Researcher: The surface this binder covers is a spread of loops and neighbouring helices on a universal stress protein from Natrialbaceae, with hydrophobic patches lying among charged side chains.

The target is: MPDRVLVALDGSKQSENALAYAVDTFPDATLVCFHAIDPFDSDPEGADAEPLTESWLEGEHERADQLFDRALEAVGVDAERIERETSIGAPAESIVAYAEQEAIDGIVVGSYGRGEASHLKLGSVSEVVVRRAPVPVTVVR

The starting minibinder, our first working design, is: MSIEKLLKAVREVLGDDVKFQKLSENGYLVYKKGKRLLFVAYVRDLAIVKQPNDEKVLDVEESEDPIEEFKKEVRYLARRNQ

Structure prediction before any mutation:
Amino acid sequence: MPDRVLVALDGSKQSENALAYAVDTFPDATLVCFHAIDPFDSDPEGADAEPLTESWLEGEHERADQLFDRALEAVGVDAERIERETSIGAPAESIVAYAEQEAIDGIVVGSYGRGEASHLKLGSVSEVVVRRAPVPVTVVR
Amino acid sequence: MSIEKLLKAVREVLGDDVKFQKLSENGYLVYKKGKRLLFVAYVRDLAIVKQPNDEKVLDVEESEDPIEEFKKEVRYLARRNQ
Repeated sequence: MPDRVLVALDGSKQSENALAYAVDTFPDATLVCFHAIDPFDSDPEGADAEPLTESWLEGEHERADQLFDRALEAVGVDAERIERETSIGAPAESIVAYAEQEAIDGIVVGSYGRGEASHLKLGSVSEVVVRRAPVPVTVVR
Repeated sequence: MSIEKLLKAVREVLGDDVKFQKLSENGYLVYKKGKRLLFVAYVRDLAIVKQPNDEKVLDVEESEDPIEEFKKEVRYLARRNQ
């Protein structure tokens, strides 16, 4: 039985379904809820390039906390079962890096993410994670 | 392979006027002419070059010339971002 299971969250229904699945499937595991902060999402128009600041990062952490709060509330899971983690970067690569560097025994992802149109094939995040993760990956439909 | 080699390759392709901002141990934003142009990362033998809506992932171990393949992807993505 896995001890620490990473659950990728991006605010989508599919990521909430992945969390719900992990809660039910791994009742004794610590669930590491992971959100990658995409540096392009917070400035999608490619505005004039000031370096990203500490106040920008603080704002992104606050948004991530709100995302976690909503997912935990939607699924109905106790916060004591959950560790919250964020990273800045590309989502799939951040997930793989975290699993490589930390004591993660398994990964749970949705089959596609926010803004992806086709549920008939894996989204870009889940495809990379399945190919490169150093631990078992569960893809939740 | 290392993130430093990938950043050098970015400069070779895009010119010496690019600027980098480190976001993590694994990844950097690339700026050119006052615009946030690319995100570049290296993790677990994956070289990544990303724009908001497009991403290329290169498996360094499956490439005979990973630096040249990375440069090709940088050129491709940079041309699409106009």

Modeller: Every structure and every effect on binding discussed here comes from computation rather than measurement.

Researcher: What does Y31->W + K50->S + E55->D do to the binder? Y31 rests on target A49, K50 forms a salt bridge with target D38, and E55 has no steady partner.

Modeller: It is predicted to be very harmful. The mutant has no reliable placement on the target, and the blame can't be divided among the substitutions.

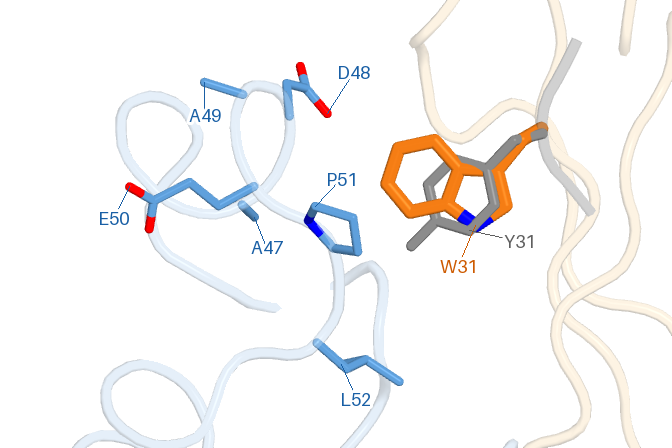
Y31->W is shown near target A49, E50 and P51, with the old side chain gray, the new one orange and target residues blue. The close-ups each come from a single predicted structure, whose polar contacts are dashed; the text counts only contacts that most of the models share.

Researcher: And P52->Y? That loop proline lies against target F40.

Modeller: The prediction is harmful, with the pose left uncertain. Proline's compact, rigid ring may shape this loop in a way tyrosine cannot.

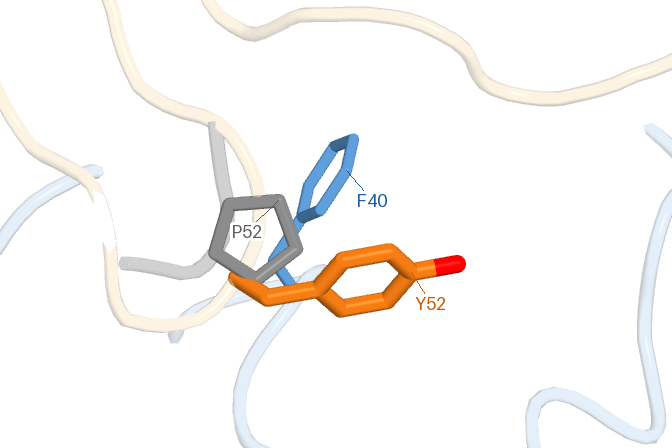
P52->Y is shown beside target F40.

Researcher: What about Q21->E + V43->L + P52->G? Q21 touches target P51 and hydrogen-bonds to the target backbone at L52, V43 meets target E93 and A97, and P52 meets target F40.

Modeller: Together they are predicted to be very harmful, and no clear complex emerges. Added negative charge near an acidic loop, crowding at the helix or a looser backbone could each contribute.

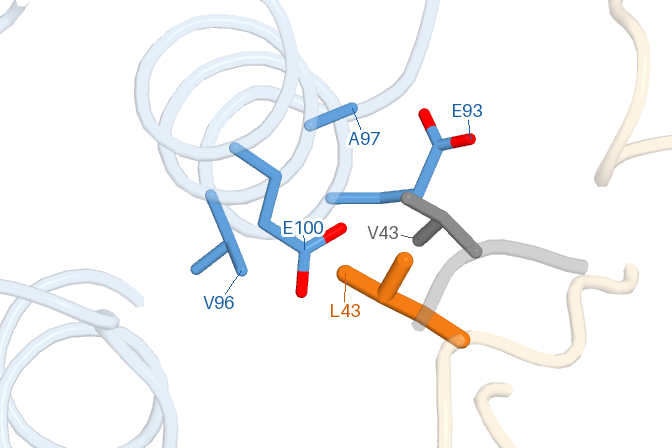
V43->L is shown with target E93, V96, A97 and E100.

Researcher: E55 makes no lasting contact with the target. How does E55->A fare?

Modeller: It is predicted to be harmful. The binder's position becomes uncertain, and the contacts don't explain why.

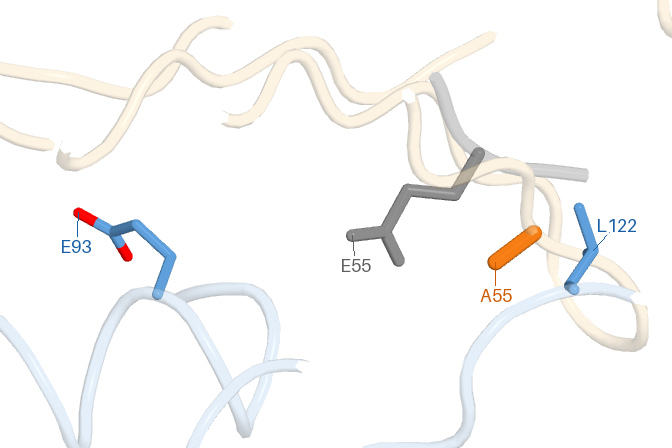
E55->A is shown with target E93 and L122.

Researcher: Take K35->M + R36->H + P52->F. K35 grazes target A49. R36 hydrogen-bonds to the target backbone at P39, pairs with target D43 and, like P52, leans on target F40.

Modeller: Very harmful, by prediction, with no dependable pose. Histidine is shorter than arginine and mostly uncharged, so it may miss those partners, though its effect isn't isolated.

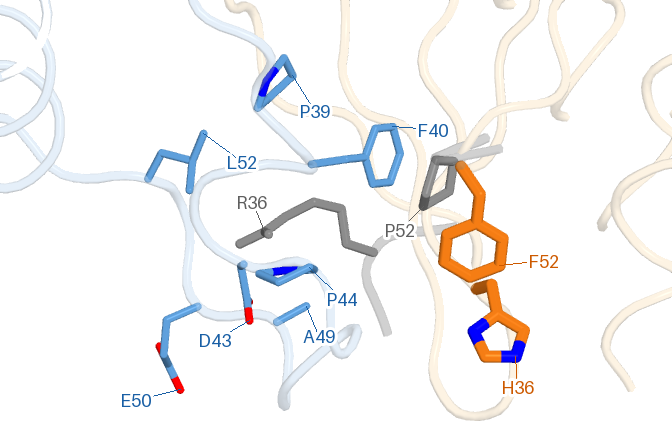
R36->H + P52->F is overlaid on the working design's pose, near target P39, F40 and D43.

Researcher: R44->K keeps the charge. The arginine lies along target V96 and P134, pairs with target E100 and hydrogen-bonds to the backbone of target R132. What happens?

Modeller: The swap is predicted to be harmful. Lysine's contacts can't be assigned, but charge alone seems insufficient. Arginine's flat, branched tip may be needed to serve several partners at once.

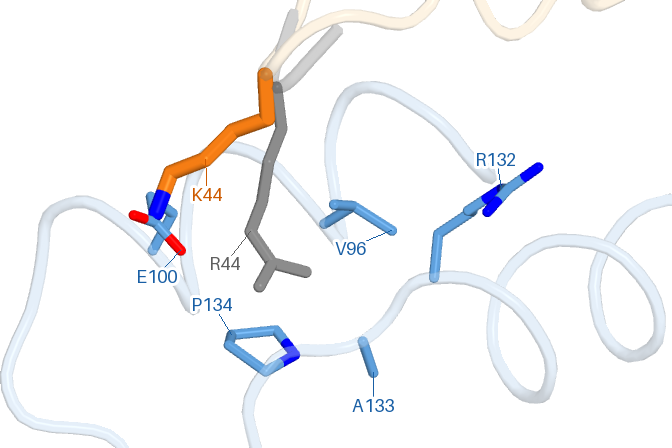
R44->K is overlaid on the working design's pose, near target V96, E100, R132 and P134.

Researcher: What about K50->M, replacing the strand lysine that pairs with target D38?

Modeller: This is predicted to be very helpful, and it becomes the working design. M50 nestles against target P39 and A90, so a flexible nonpolar chain probably suits this spot better than a charge, whose salt bridge must compete with water. Elsewhere, binder L23 gains target L52, E25 reaches target Q101, and R36 hydrogen-bonds to the backbone of target D41. Binder Y31 and G34 release target A49, and L29 leaves target P39.

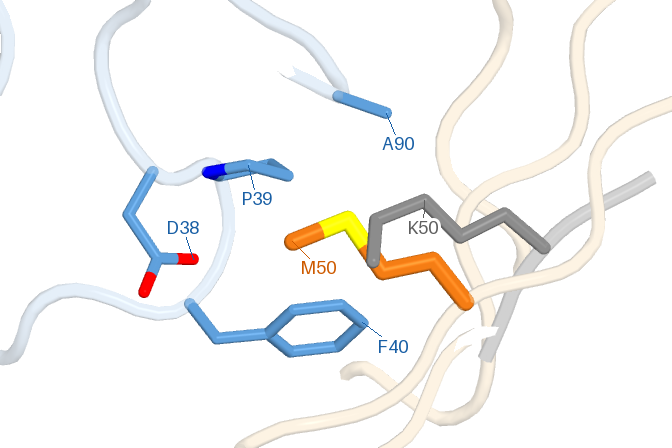
K50->M is shown with target D38, P39, F40 and A90.

Researcher: From there, how does L46->Q + Q51->M + D54->T do? L46 presses on target R132, while Q51 and D54 only brush target F40 and H119, respectively.

Modeller: The combination is predicted to be very harmful and yields no trustworthy pose. A polar amide at binder position 46 may pack poorly, but the other substitutions could matter too.

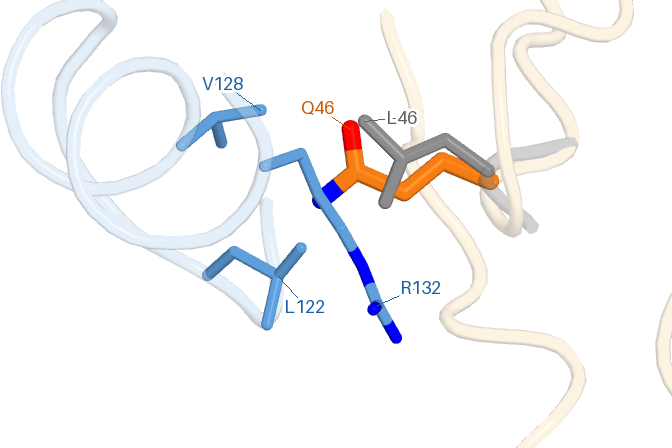
L46->Q is overlaid on the working design's pose, near target L122, V128 and R132.

Researcher: And L37->Y, at a strand position that hardly reaches target F40?

Modeller: It is predicted to be helpful and joins M50 in the working design. Tyrosine also just skims target F40, so the contacts leave the gain unexplained.

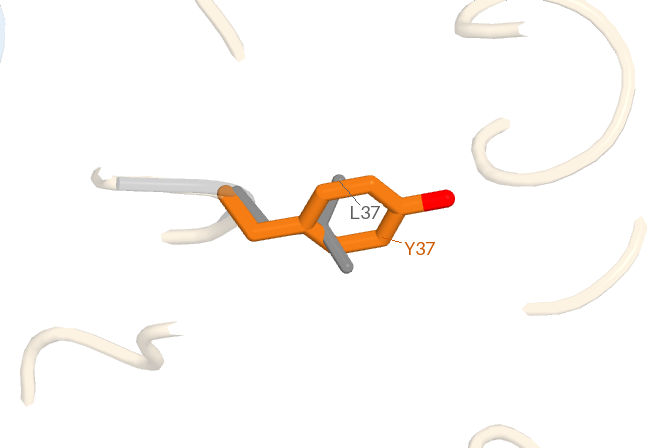
L37->Y is shown with no target residue close enough to draw.

Researcher: Consider L23->M + G34->R + P52->V. L23 sits against target L52 and I88, G34 grazes target D48 and E50, and P52 rests on target F40.

Modeller: That mutant comes out as very harmful in the prediction, without a settled placement. Glycine and proline both have unusual backbone preferences, so replacing them might distort the binder's loops, though no single cause is established.

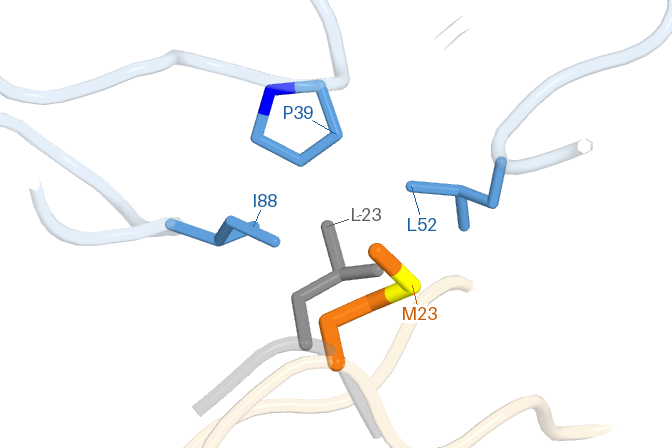
L23->M is shown with target P39, L52 and I88.

Researcher: What does D45->G do? This loop aspartate has only a glancing contact with target R132.

Modeller: It is predicted to be harmless, with essentially no change, and the working design keeps D45. Glycine's contact is just as slight, suggesting that the side chain contributes little.

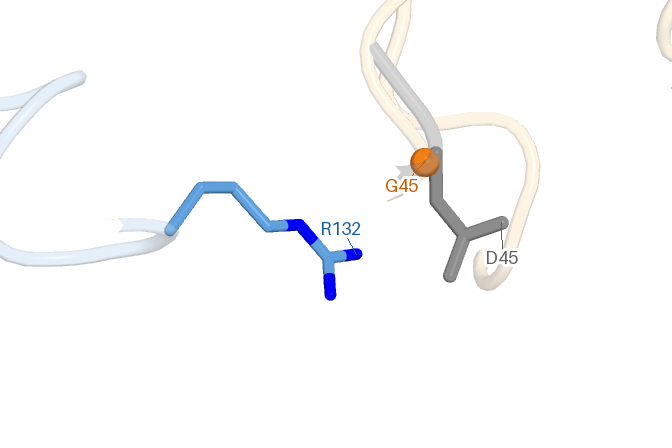
D45->G is shown beside target R132.

Researcher: And L29->Q? That strand leucine is tucked against target F40 and L52.

Modeller: The predicted effect is very harmful. Glutamine only brushes target P39 and F40, and binder Q21 loses its hold on target P51 and L52, although R36 picks up target A49 and E50. A polar group probably fits this hydrophobic patch badly and unsettles the neighbouring contacts.

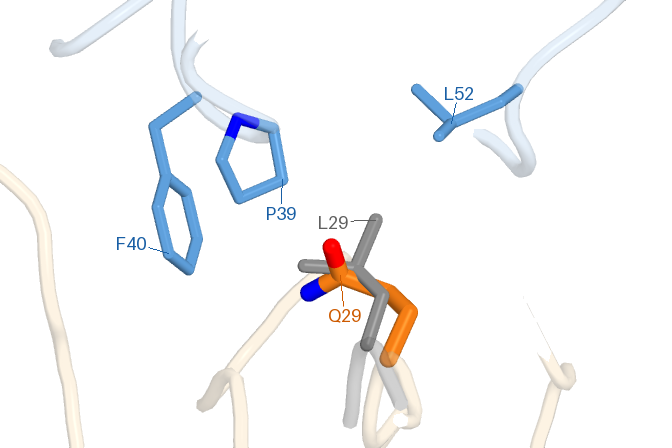
L29->Q is shown with target P39, F40 and L52.

Researcher: How about Y37->L + L46->V + Q51->I? Y37 and Q51 skim target F40, and L46 now lies against target V128 and R132.

Modeller: The set is predicted to be helpful and is carried forward, restoring the original leucine at 37. V46 keeps the same partners, while L37 and I51 scarcely meet target F40. Binder I48 gains target A90, and R44's own backbone loses a hydrogen bond to target R132. Valine and isoleucine favor strands and may steady the sheet, but no substitution can claim the credit alone.

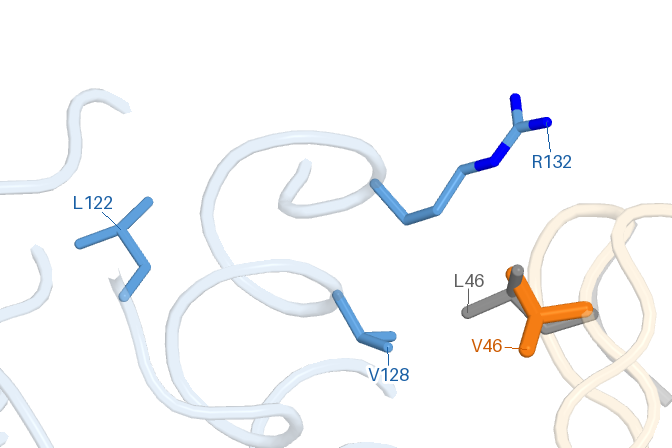
L46->V is shown with target L122, V128 and R132.

Researcher: What follows from Q21->E + L23->I + L38->R? Q21 touches target P51 and L52, hydrogen-bonding to the latter's backbone. L23 contacts target L52 and I88, and L38 grazes target F40.

Modeller: They are predicted to be very harmful, leaving the complex unresolved. Glutamate cannot donate a side-chain hydrogen bond as glutamine does, which might hurt both mutants containing it, but it never appears alone.

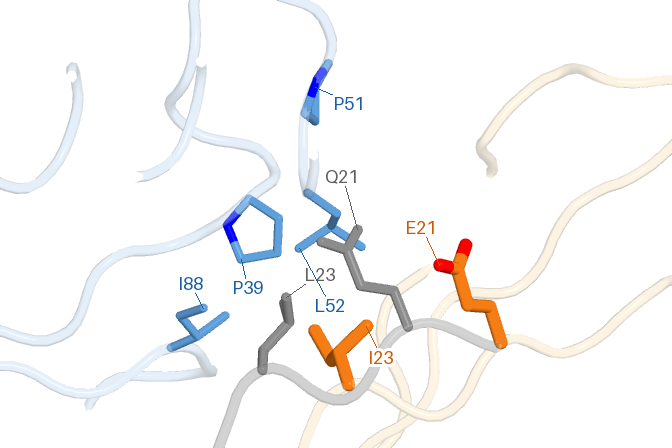
Q21->E + L23->I is shown with target P39, P51, L52 and I88.

Researcher: And R44->P? The arginine still spans target V96, E100, R132 and P134, with its salt bridge and its hydrogen bond to the target backbone.

Modeller: Proline is predicted to be very harmful here. It keeps no steady contact, binder N26 loses a hydrogen bond to target Q101, and binder E61 loses a salt bridge to target R132. Losing arginine's reach probably matters, and proline may also bend the loop.

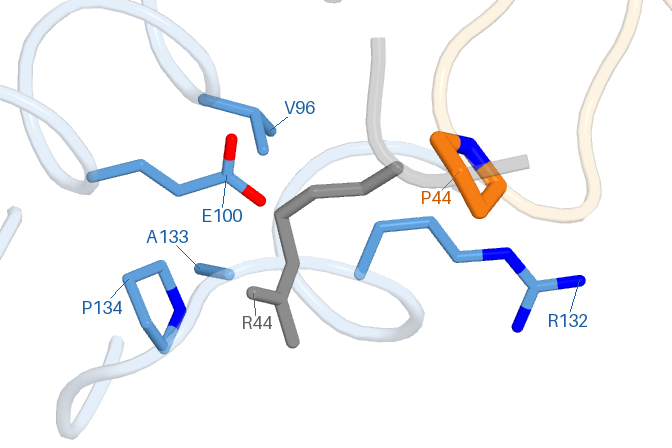
R44->P is shown with target V96, E100, R132 and P134.

Researcher: What about E25->D, shortening the loop residue that rests on target Q101?

Modeller: The prediction is harmless, about level with the working design, which keeps E25. Aspartate hardly reaches target Q101, while binder N26 gains target E93, and binder V57 and D59 gain target L122. These shifts may offset one another.

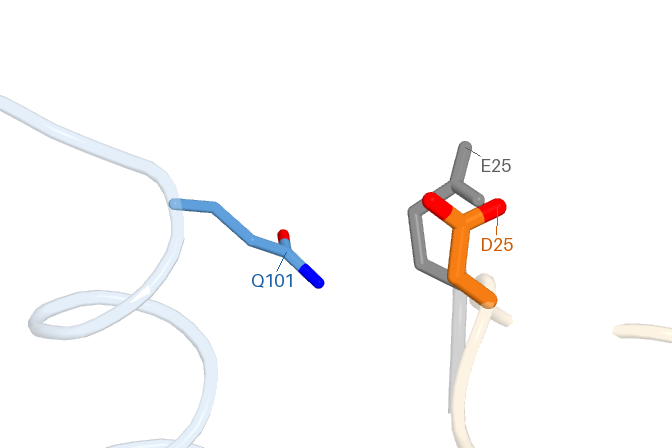
E25->D is shown beside target Q101.

Researcher: Which design is best overall?

Modeller: The one carrying L46->V + K50->M + Q51->I. Its predicted binding is far better than the start's, and its interface is modelled with confidence.

Its sequence is: MSIEKLLKAVREVLGDDVKFQKLSENGYLVYKKGKRLLFVAYVRDVAIVMIPNDEKVLDVEESEDPIEEFKKEVRYLARRNQ

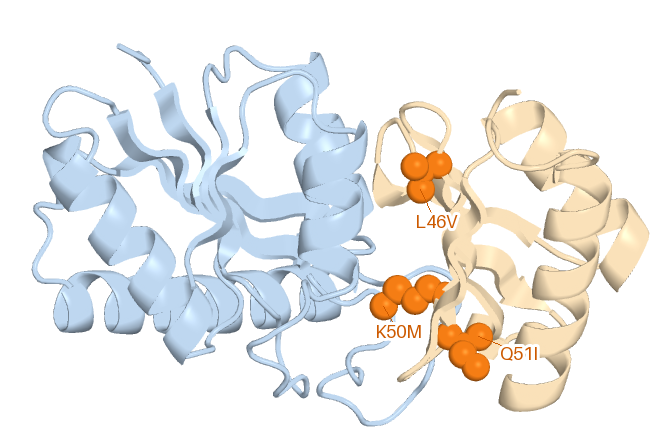
The whole final complex is shown with the target pale blue, the binder pale orange and side chains that differ from the start as orange spheres.

Researcher: So what does this target want from a binder?

Modeller: The predictions favor a nonpolar sheet face over target P39, F40, L52, I88 and A90, supplied by binder L23, L29, F39, I48 and M50, with P52 alongside. Single substitutions support methionine over lysine at 50, leucine over glutamine at 29, and proline over tyrosine at 52.

At the target's helices, they favor arginine at binder position 44, reaching target E100 and the backbone of target R132, with compact nonpolar V43 and V46 nearby. Around the edges, binder Q21, Y31 and R36 hydrogen-bond to the target's loop backbone, and acidic binder D59, E61 and E62 pair with target R131 or R132, though none of these is tested alone.

Binder positions 25 and 45 tolerate the substitutions tried. The predictions argue against polar groups on the hydrophobic patch, against replacing binder R44 or P52, and against assuming that a residue without steady contacts, such as binder E55, is free to change.